Side-chain substitutions in an antibody Fv against a bacterial HxlR-type protein

The starting design is an antibody Fv modelled against a largely helical face of a bacterial HTH hxlR-type domain-containing protein. Nothing here is measured: structures and effects on binding are all computed predictions.

Target: MVLDHKLVFTADEVYCPVRATLALLGQKWVPHIIYELIGGKRRFNELATVVGGCNSRTLRDRLRALEELEIVSRRIVETMPPWVEYELTSRGRELAQALSGLEAWGRRYMMPPA

Starting design: VH: QVQLQESGPGLVKPSETLSLTCTVSGFPVFIGSSHWVRQAPGKGLEWLGVIKVAESTNYNTPFTSRLTISVDTSKNQFSLKLSSVTAADTAVYYCARTIFMILFHWGQGTLVTVSS VL: EIVLTQSPDFQSVTPKEKVTITCRASQSVGYDLHWYQQKPDQSPKLLIKHADERLSGIPSRFSGSGSGTDFTLTINSLEAEDAATYYCQQDYYRPWTFGQGTKLEIK

This is the structural model for those sequences.
Amino acid sequence: MVLDHKLVFTADEVYCPVRATLALLGQKWVPHIIYELIGGKRRFNELATVVGGCNSRTLRDRLRALEELEIVSRRIVETMPPWVEYELTSRGRELAQALSGLEAWGRRYMMPPA
Amino acid sequence: QVQLQESGPGLVKPSETLSLTCTVSGFPVFIGSSHWVRQAPGKGLEWLGVIKVAESTNYNTPFTSRLTISVDTSKNQFSLKLSSVTAADTAVYYCARTIFMILFHWGQGTLVTVSS
Amino acid sequence: EIVLTQSPDFQSVTPKEKVTITCRASQSVGYDLHWYQQKPDQSPKLLIKHADERLSGIPSRFSGSGSGTDFTLTINSLEAEDAATYYCQQDYYRPWTFGQGTKLEIK
């Protein structure tokens, strides 16, 4: 399912970019995938490993949603055997940058007690 | 509800440019990717190309020199131009949009005949 | 380019019978193989994504299986409204390609 209409439009049926962004980031694993791609390109199985806890069908759906929005690009490196890599686009890196404030906030406020 | 509707001339002369527009209602055209697919009479489906959110395009190999796909965000439309047409370009043309990169929303299709 | 070859091209089938349509890819496409139904004078309709994931609202008599190069669409207990042309489609490699289609008619 693409972004839910109720999560993207206001009660007055006005499209809201902030609601759309929050709806995207609220999909399970999306922020984790973006985070794990900050350091560079990764193959599907590598992403499955580093994200952890995400089954292959869900990971595929999330990567396709991110590819649809051009936050992630998919590139075929080799055809025999098939080798596909995923990487943040420039707009994906901008979204990751926007999320960096959450990292700083988390280090400050989501720390376990000493 | 997302709906797609093709519009444009049903008859185009050989060597001229085929031009079609797809009007998208119920969702912003600039979110997601927009595709064109055609089907010659009695034949199968042929993917022509896509315009993506950042307006980058990718075209099927035989069409790279003749095909242009564009978007008009103010009208919530995307368009196809296919230059130097021949009788082989006679087909039903579908606009389509993806959900998670899989073609899901389709227009009703419009027949374009290339004839003198 | 990935060539998708469907089999059979055409089949006339008695209602309530099982139908099997195959799609063979010229190179592995993983699970990135989707099935569409197209009724006469209508646009295609997505039935199954990623080889075996039936879309919401699609009758349970439709199922898909396979991976890599060999894929199957199965219709258990065919109904009259299932008369249509069925296409497989891959989006693993660009350009995206469709199979040539399988036309089903009801006897």

Numbering is sequential along each chain. Binder residues are marked heavy or light, and unmarked residues belong to the target.

Heavy P28, F30 and I31 gather around target Y15. CDR-H2 meets E70, while heavy S33 and CDR-H3 hydrogen-bond to E68. The light chain sets acidic side chains against target R57, R60, R64 and R74, with two CDR-L3 tyrosines resting near I76 and V84.

1. Heavy F30L+A54Q changes a ring lying against Y15 and an alanine whose backbone hydrogen-bonds to E70. The short version: likely much worse binding than the starting design. The variant cannot be placed reliably on the target, and neither substitution can be blamed alone.

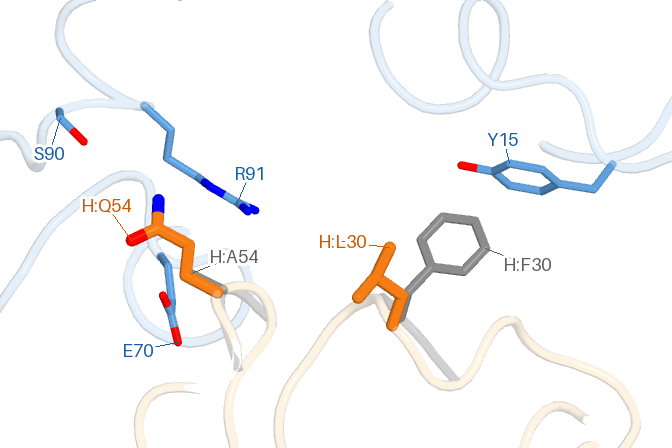
Heavy F30L+A54Q is laid onto the earlier pose near target Y15, E70 and R91, with old side chains gray, new ones orange and target residues blue. Each close-up shows one of several predicted models, with close polar atoms joined by dashes; only those that persist from model to model count as bonds in the text.

2. Light K49R replaces a framework lysine that forms a salt bridge with D61. Predicted binding is far down against the best design so far. No dependable pose emerges. Since the charge is preserved, the bulkier arginine head may be the difficulty.

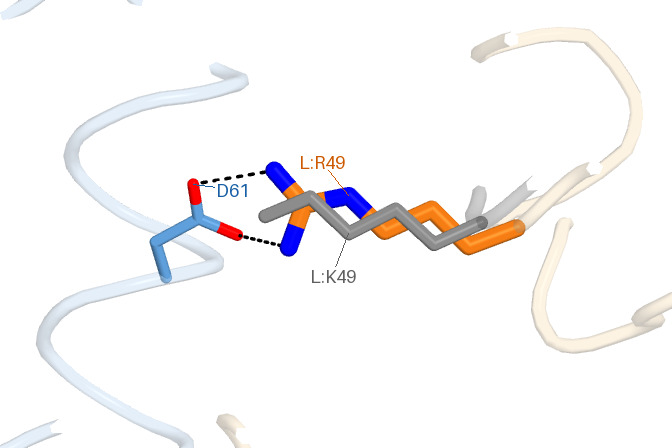
Light K49R is shown with target D61.

3. Heavy F27V + light D91Q alters a ring that grazes L3 and an aspartate salt-bridged to R64. The pair is predicted to disfavor binding strongly. Its contacts are uncertain; losing the charge facing R64 is a plausible cost, but the two effects are not separated.

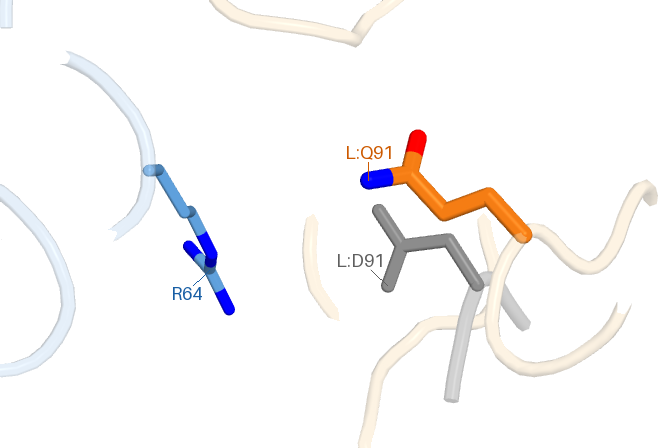
Light D91Q is shown with target R64.

4. Heavy K52G removes a CDR-H2 side chain that leans on E70. In short, binding is likely worse. There is no trustworthy pose, but glycine presumably gives up both packing and a positive charge near the target's glutamate.

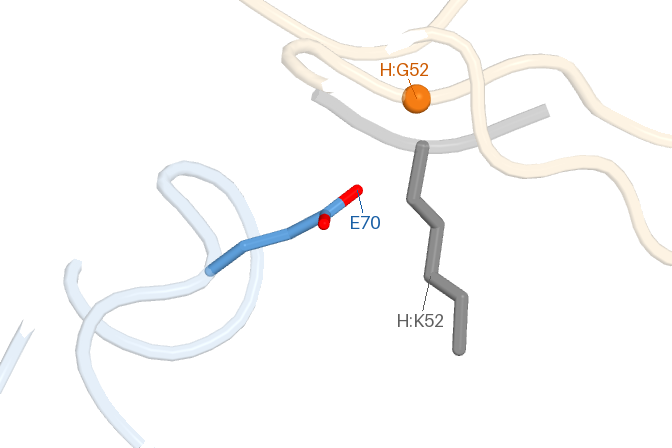
Heavy K52G is shown with target E70.

5. Light Y92W enlarges a residue that touches P82 and V84 and hydrogen-bonds to R74 through its backbone. Computed binding is down relative to the best design so far. The placement is unresolved, so a poor fit for the larger ring is only a guess.

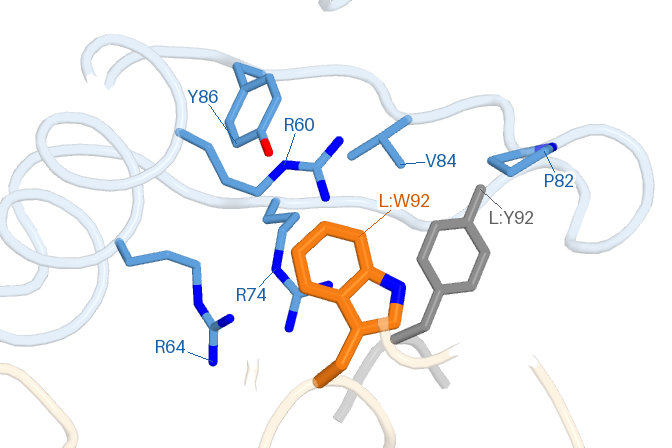
Light Y92W is shown among target R74, P82 and V84.

6. Heavy S33H + light Y93S replaces a serine hydrogen-bonded to E68 and a tyrosine resting on I76 and T79. Together they are expected to disfavor binding. Without a reliable pose, crowding at E68 and lost packing at I76 both remain possible.

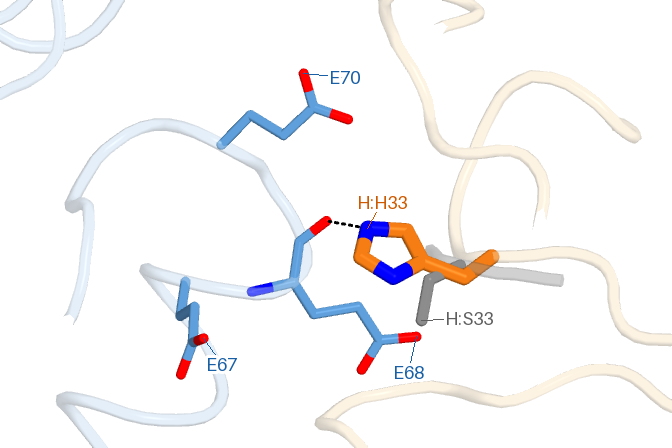
Heavy S33H is shown near target E67, E68 and E70.

7. Light D91Y exchanges the aspartate paired with R64 for an aromatic ring. The short version: likely far worse binding. No convincing complex is obtained, but this single substitution suggests that the salt bridge matters.

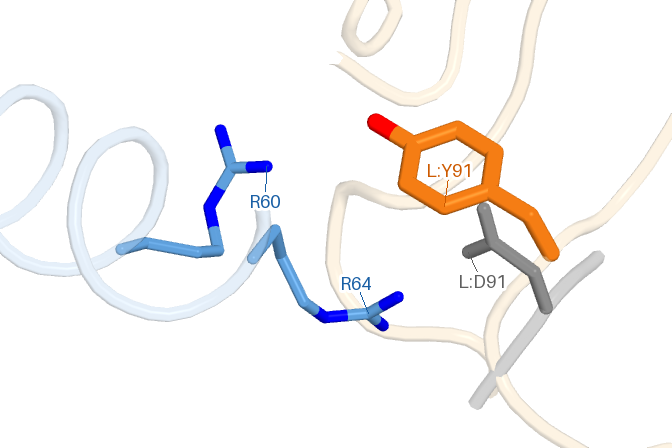
Light D91Y is shown with target R60 and R64.

8. Heavy G26D adds an acid at a CDR-H1 position that only brushes F9. Predicted binding is about flat, and the substitution is not kept. Heavy D26 makes a backbone hydrogen bond to H5, while heavy V53 loses its bond to E70 and light Y92 leaves P82. These changes may cancel.

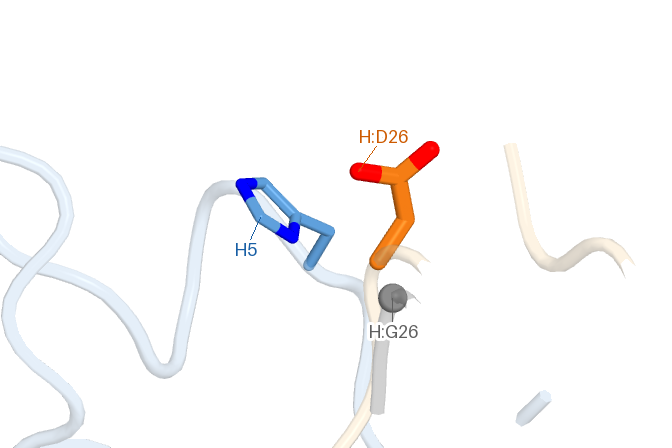
Heavy G26D is shown with target H5.

9. Light D91W puts tryptophan in place of the aspartate bridging to R64. It is predicted to disfavor binding. No firm pose explains why it costs less than tyrosine, but every replacement tried here removes the negative charge, which R64 probably prefers.

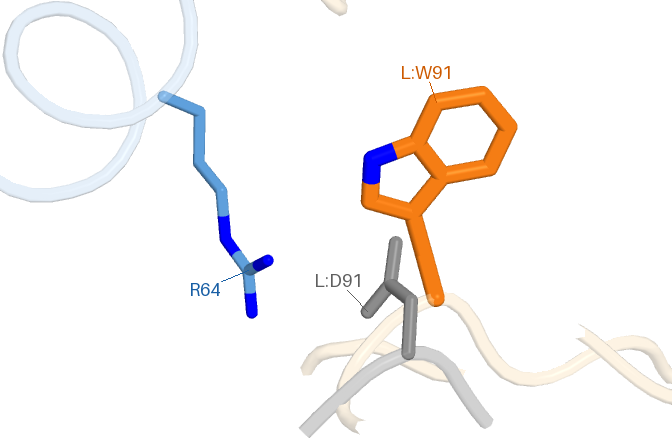
Light D91W is shown with target R64.

10. Heavy F100E changes a CDR-H3 residue that contacts M1, V2, D61 and A65 and bonds to E68 through its backbone. In brief, binding is likely far better, and this becomes the best design so far. The glutamate keeps those contacts except V2 and hydrogen-bonds to the backbone of M1. Elsewhere, light H50 gains contact with R64, while heavy S33 and heavy M101 lose backbone bonds to E68. An acid may suit the neighborhood of R64, but it also lies near the like-charged D61, so the contacts do not fully explain the gain.

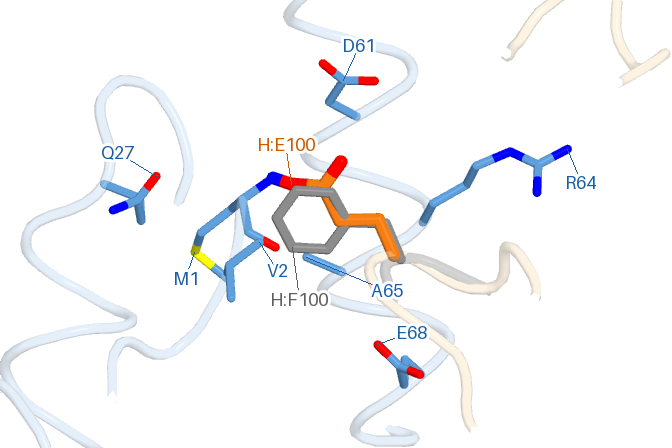
Heavy F100E is shown among target M1, V2, D61, R64, A65 and E68.

11. Light Y92Q replaces a ring that now lies against I76 and V84. Modelled binding is down against the best design so far. Glutamine retains the backbone bond to R74 and the I76 contact but loses V84, suggesting that tyrosine covers this nonpolar patch better.

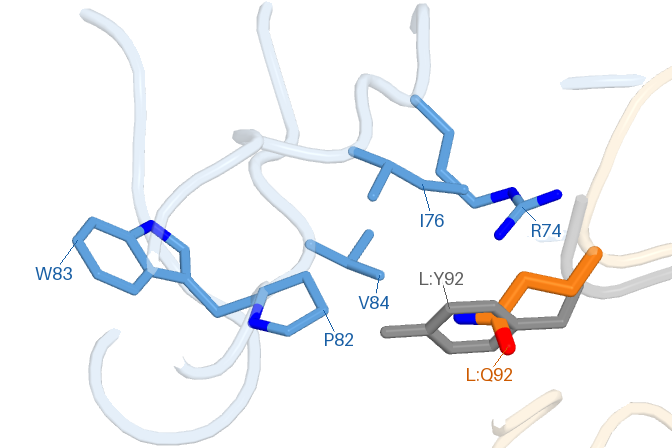
Light Y92Q is shown near target R74, I76 and V84.

12. Heavy A54T changes the alanine that reaches E70 only by a backbone hydrogen bond. It is predicted to favor binding and is carried forward. Threonine keeps that bond, adds one from its side chain and packs against E70. Heavy S56 loses its bond to E70, while heavy S33 and heavy M101 regain theirs to E68. A small hydroxyl donor probably suits the target's carboxylate.

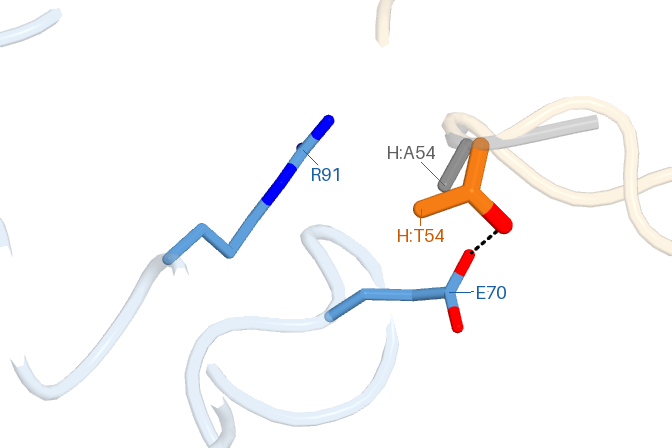
Heavy A54T is shown with target E70 and R91.

13. Heavy I31L + light Y92Q changes an isoleucine against Y15 and the tyrosine over I76 and V84. The short version: likely no change in binding, so the pair is set aside. Leucine still meets Y15; glutamine adds a hydrogen bond to R74 but again misses V84. Since light Y92Q alone is unfavorable in variant 11, the leucine may be offsetting it.

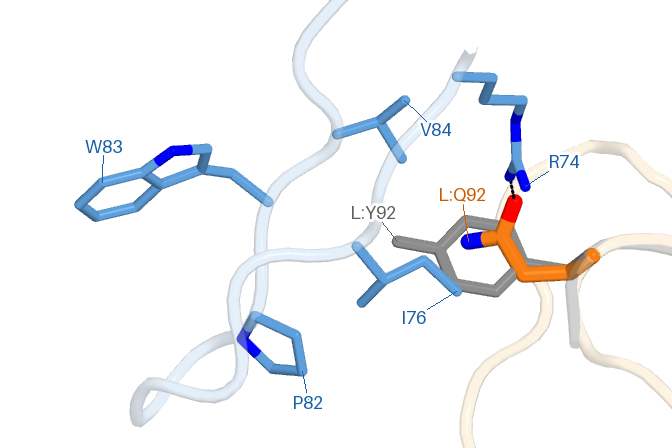
Light Y92Q is shown beside target R74, I76 and V84.

14. Heavy I31L + light Y31D alters the same isoleucine on Y15 and a CDR-L1 tyrosine that skims R60. Predicted binding is up on the best design so far, and both are kept. Leucine spans L3 and Y15, and aspartate forms a salt bridge with R60, while light K49 loses its bridge to D61. From this variant alone, either wider packing or charge pairing could be responsible.

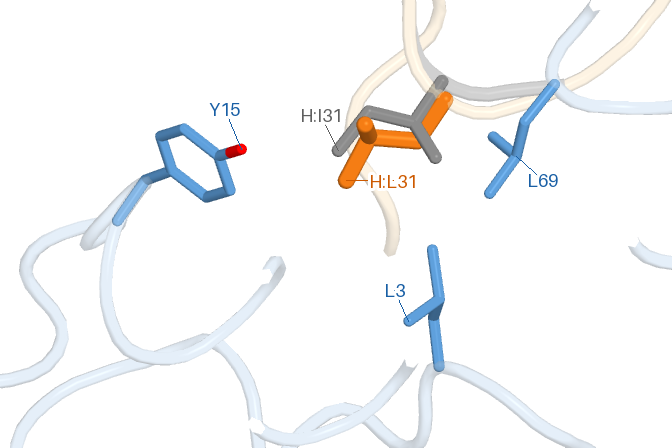
Heavy I31L is shown among target L3, Y15 and L69.

15. Light D31Y restores tyrosine in place of the aspartate paired with R60. Its computed influence on binding is roughly neutral, so aspartate stays. Tyrosine lies against R60, and the bridge from light K49 to D61 returns. Either residue seems acceptable, which points to heavy I31L as the likelier source of the preceding gain.

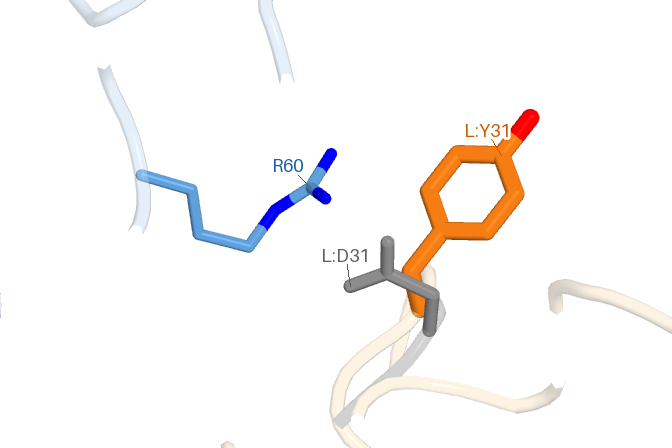
Light D31Y is shown with target R60.

16. Light Y93L replaces a tyrosine resting on I76. In short, binding is likely unchanged, and tyrosine is retained. Leucine touches I76 too, so this contact apparently does not require a ring.

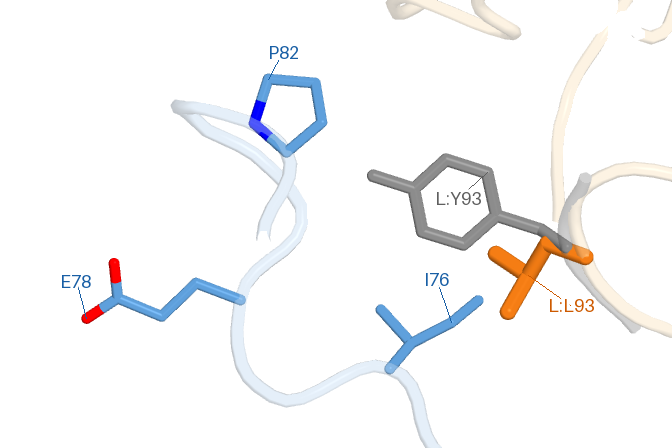
Light Y93L is shown near target I76, E78 and P82.

The best design overall is variant 14, carrying heavy I31L+A54T+F100E and light Y31D. Its predicted binding is far better than that of the starting design, and its interface is modelled with confidence.

Final design: VH: QVQLQESGPGLVKPSETLSLTCTVSGFPVFLGSSHWVRQAPGKGLEWLGVIKVTESTNYNTPFTSRLTISVDTSKNQFSLKLSSVTAADTAVYYCARTIEMILFHWGQGTLVTVSS VL: EIVLTQSPDFQSVTPKEKVTITCRASQSVGDDLHWYQQKPDQSPKLLIKHADERLSGIPSRFSGSGSGTDFTLTINSLEAEDAATYYCQQDYYRPWTFGQGTKLEIK

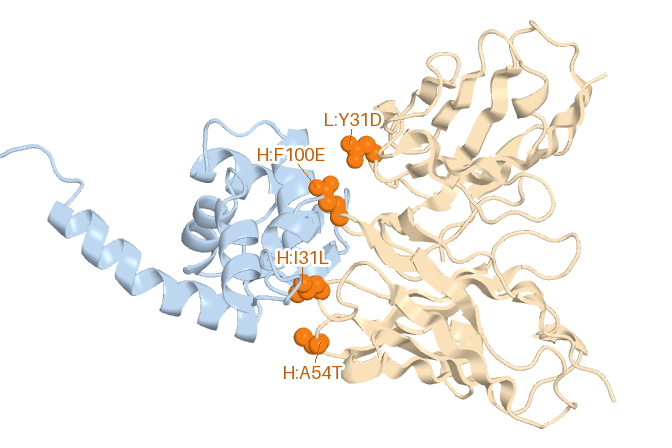
The final complex is shown with the target pale blue, the binder pale orange and side chains that differ from the start as orange spheres.

The predictions favor an acidic light-chain surface facing the target's arginines: light D32 and light D91 at R64, light D52 at R57, and light E53 at R57 and R60. They also favor tyrosine at light 92, over I76 and V84. Light 31 accepts aspartate or tyrosine, and light 93 accepts tyrosine or leucine.

On the heavy chain, the largest predicted gain comes from glutamate in place of phenylalanine at position 100, within a loop that hydrogen-bonds to target R64 and E68. Threonine at heavy 54 offers E70 a hydroxyl, and leucine at heavy 31 provides nonpolar contact with L3 and Y15.

The predictions argue against aromatic replacements for light D91, glycine at heavy 52, arginine at light 49, and tryptophan or glutamine at light 92. Heavy F30L+A54Q, heavy F27V + light D91Q, and heavy S33H + light Y93S are disfavored as pairs, with the share of each substitution unknown.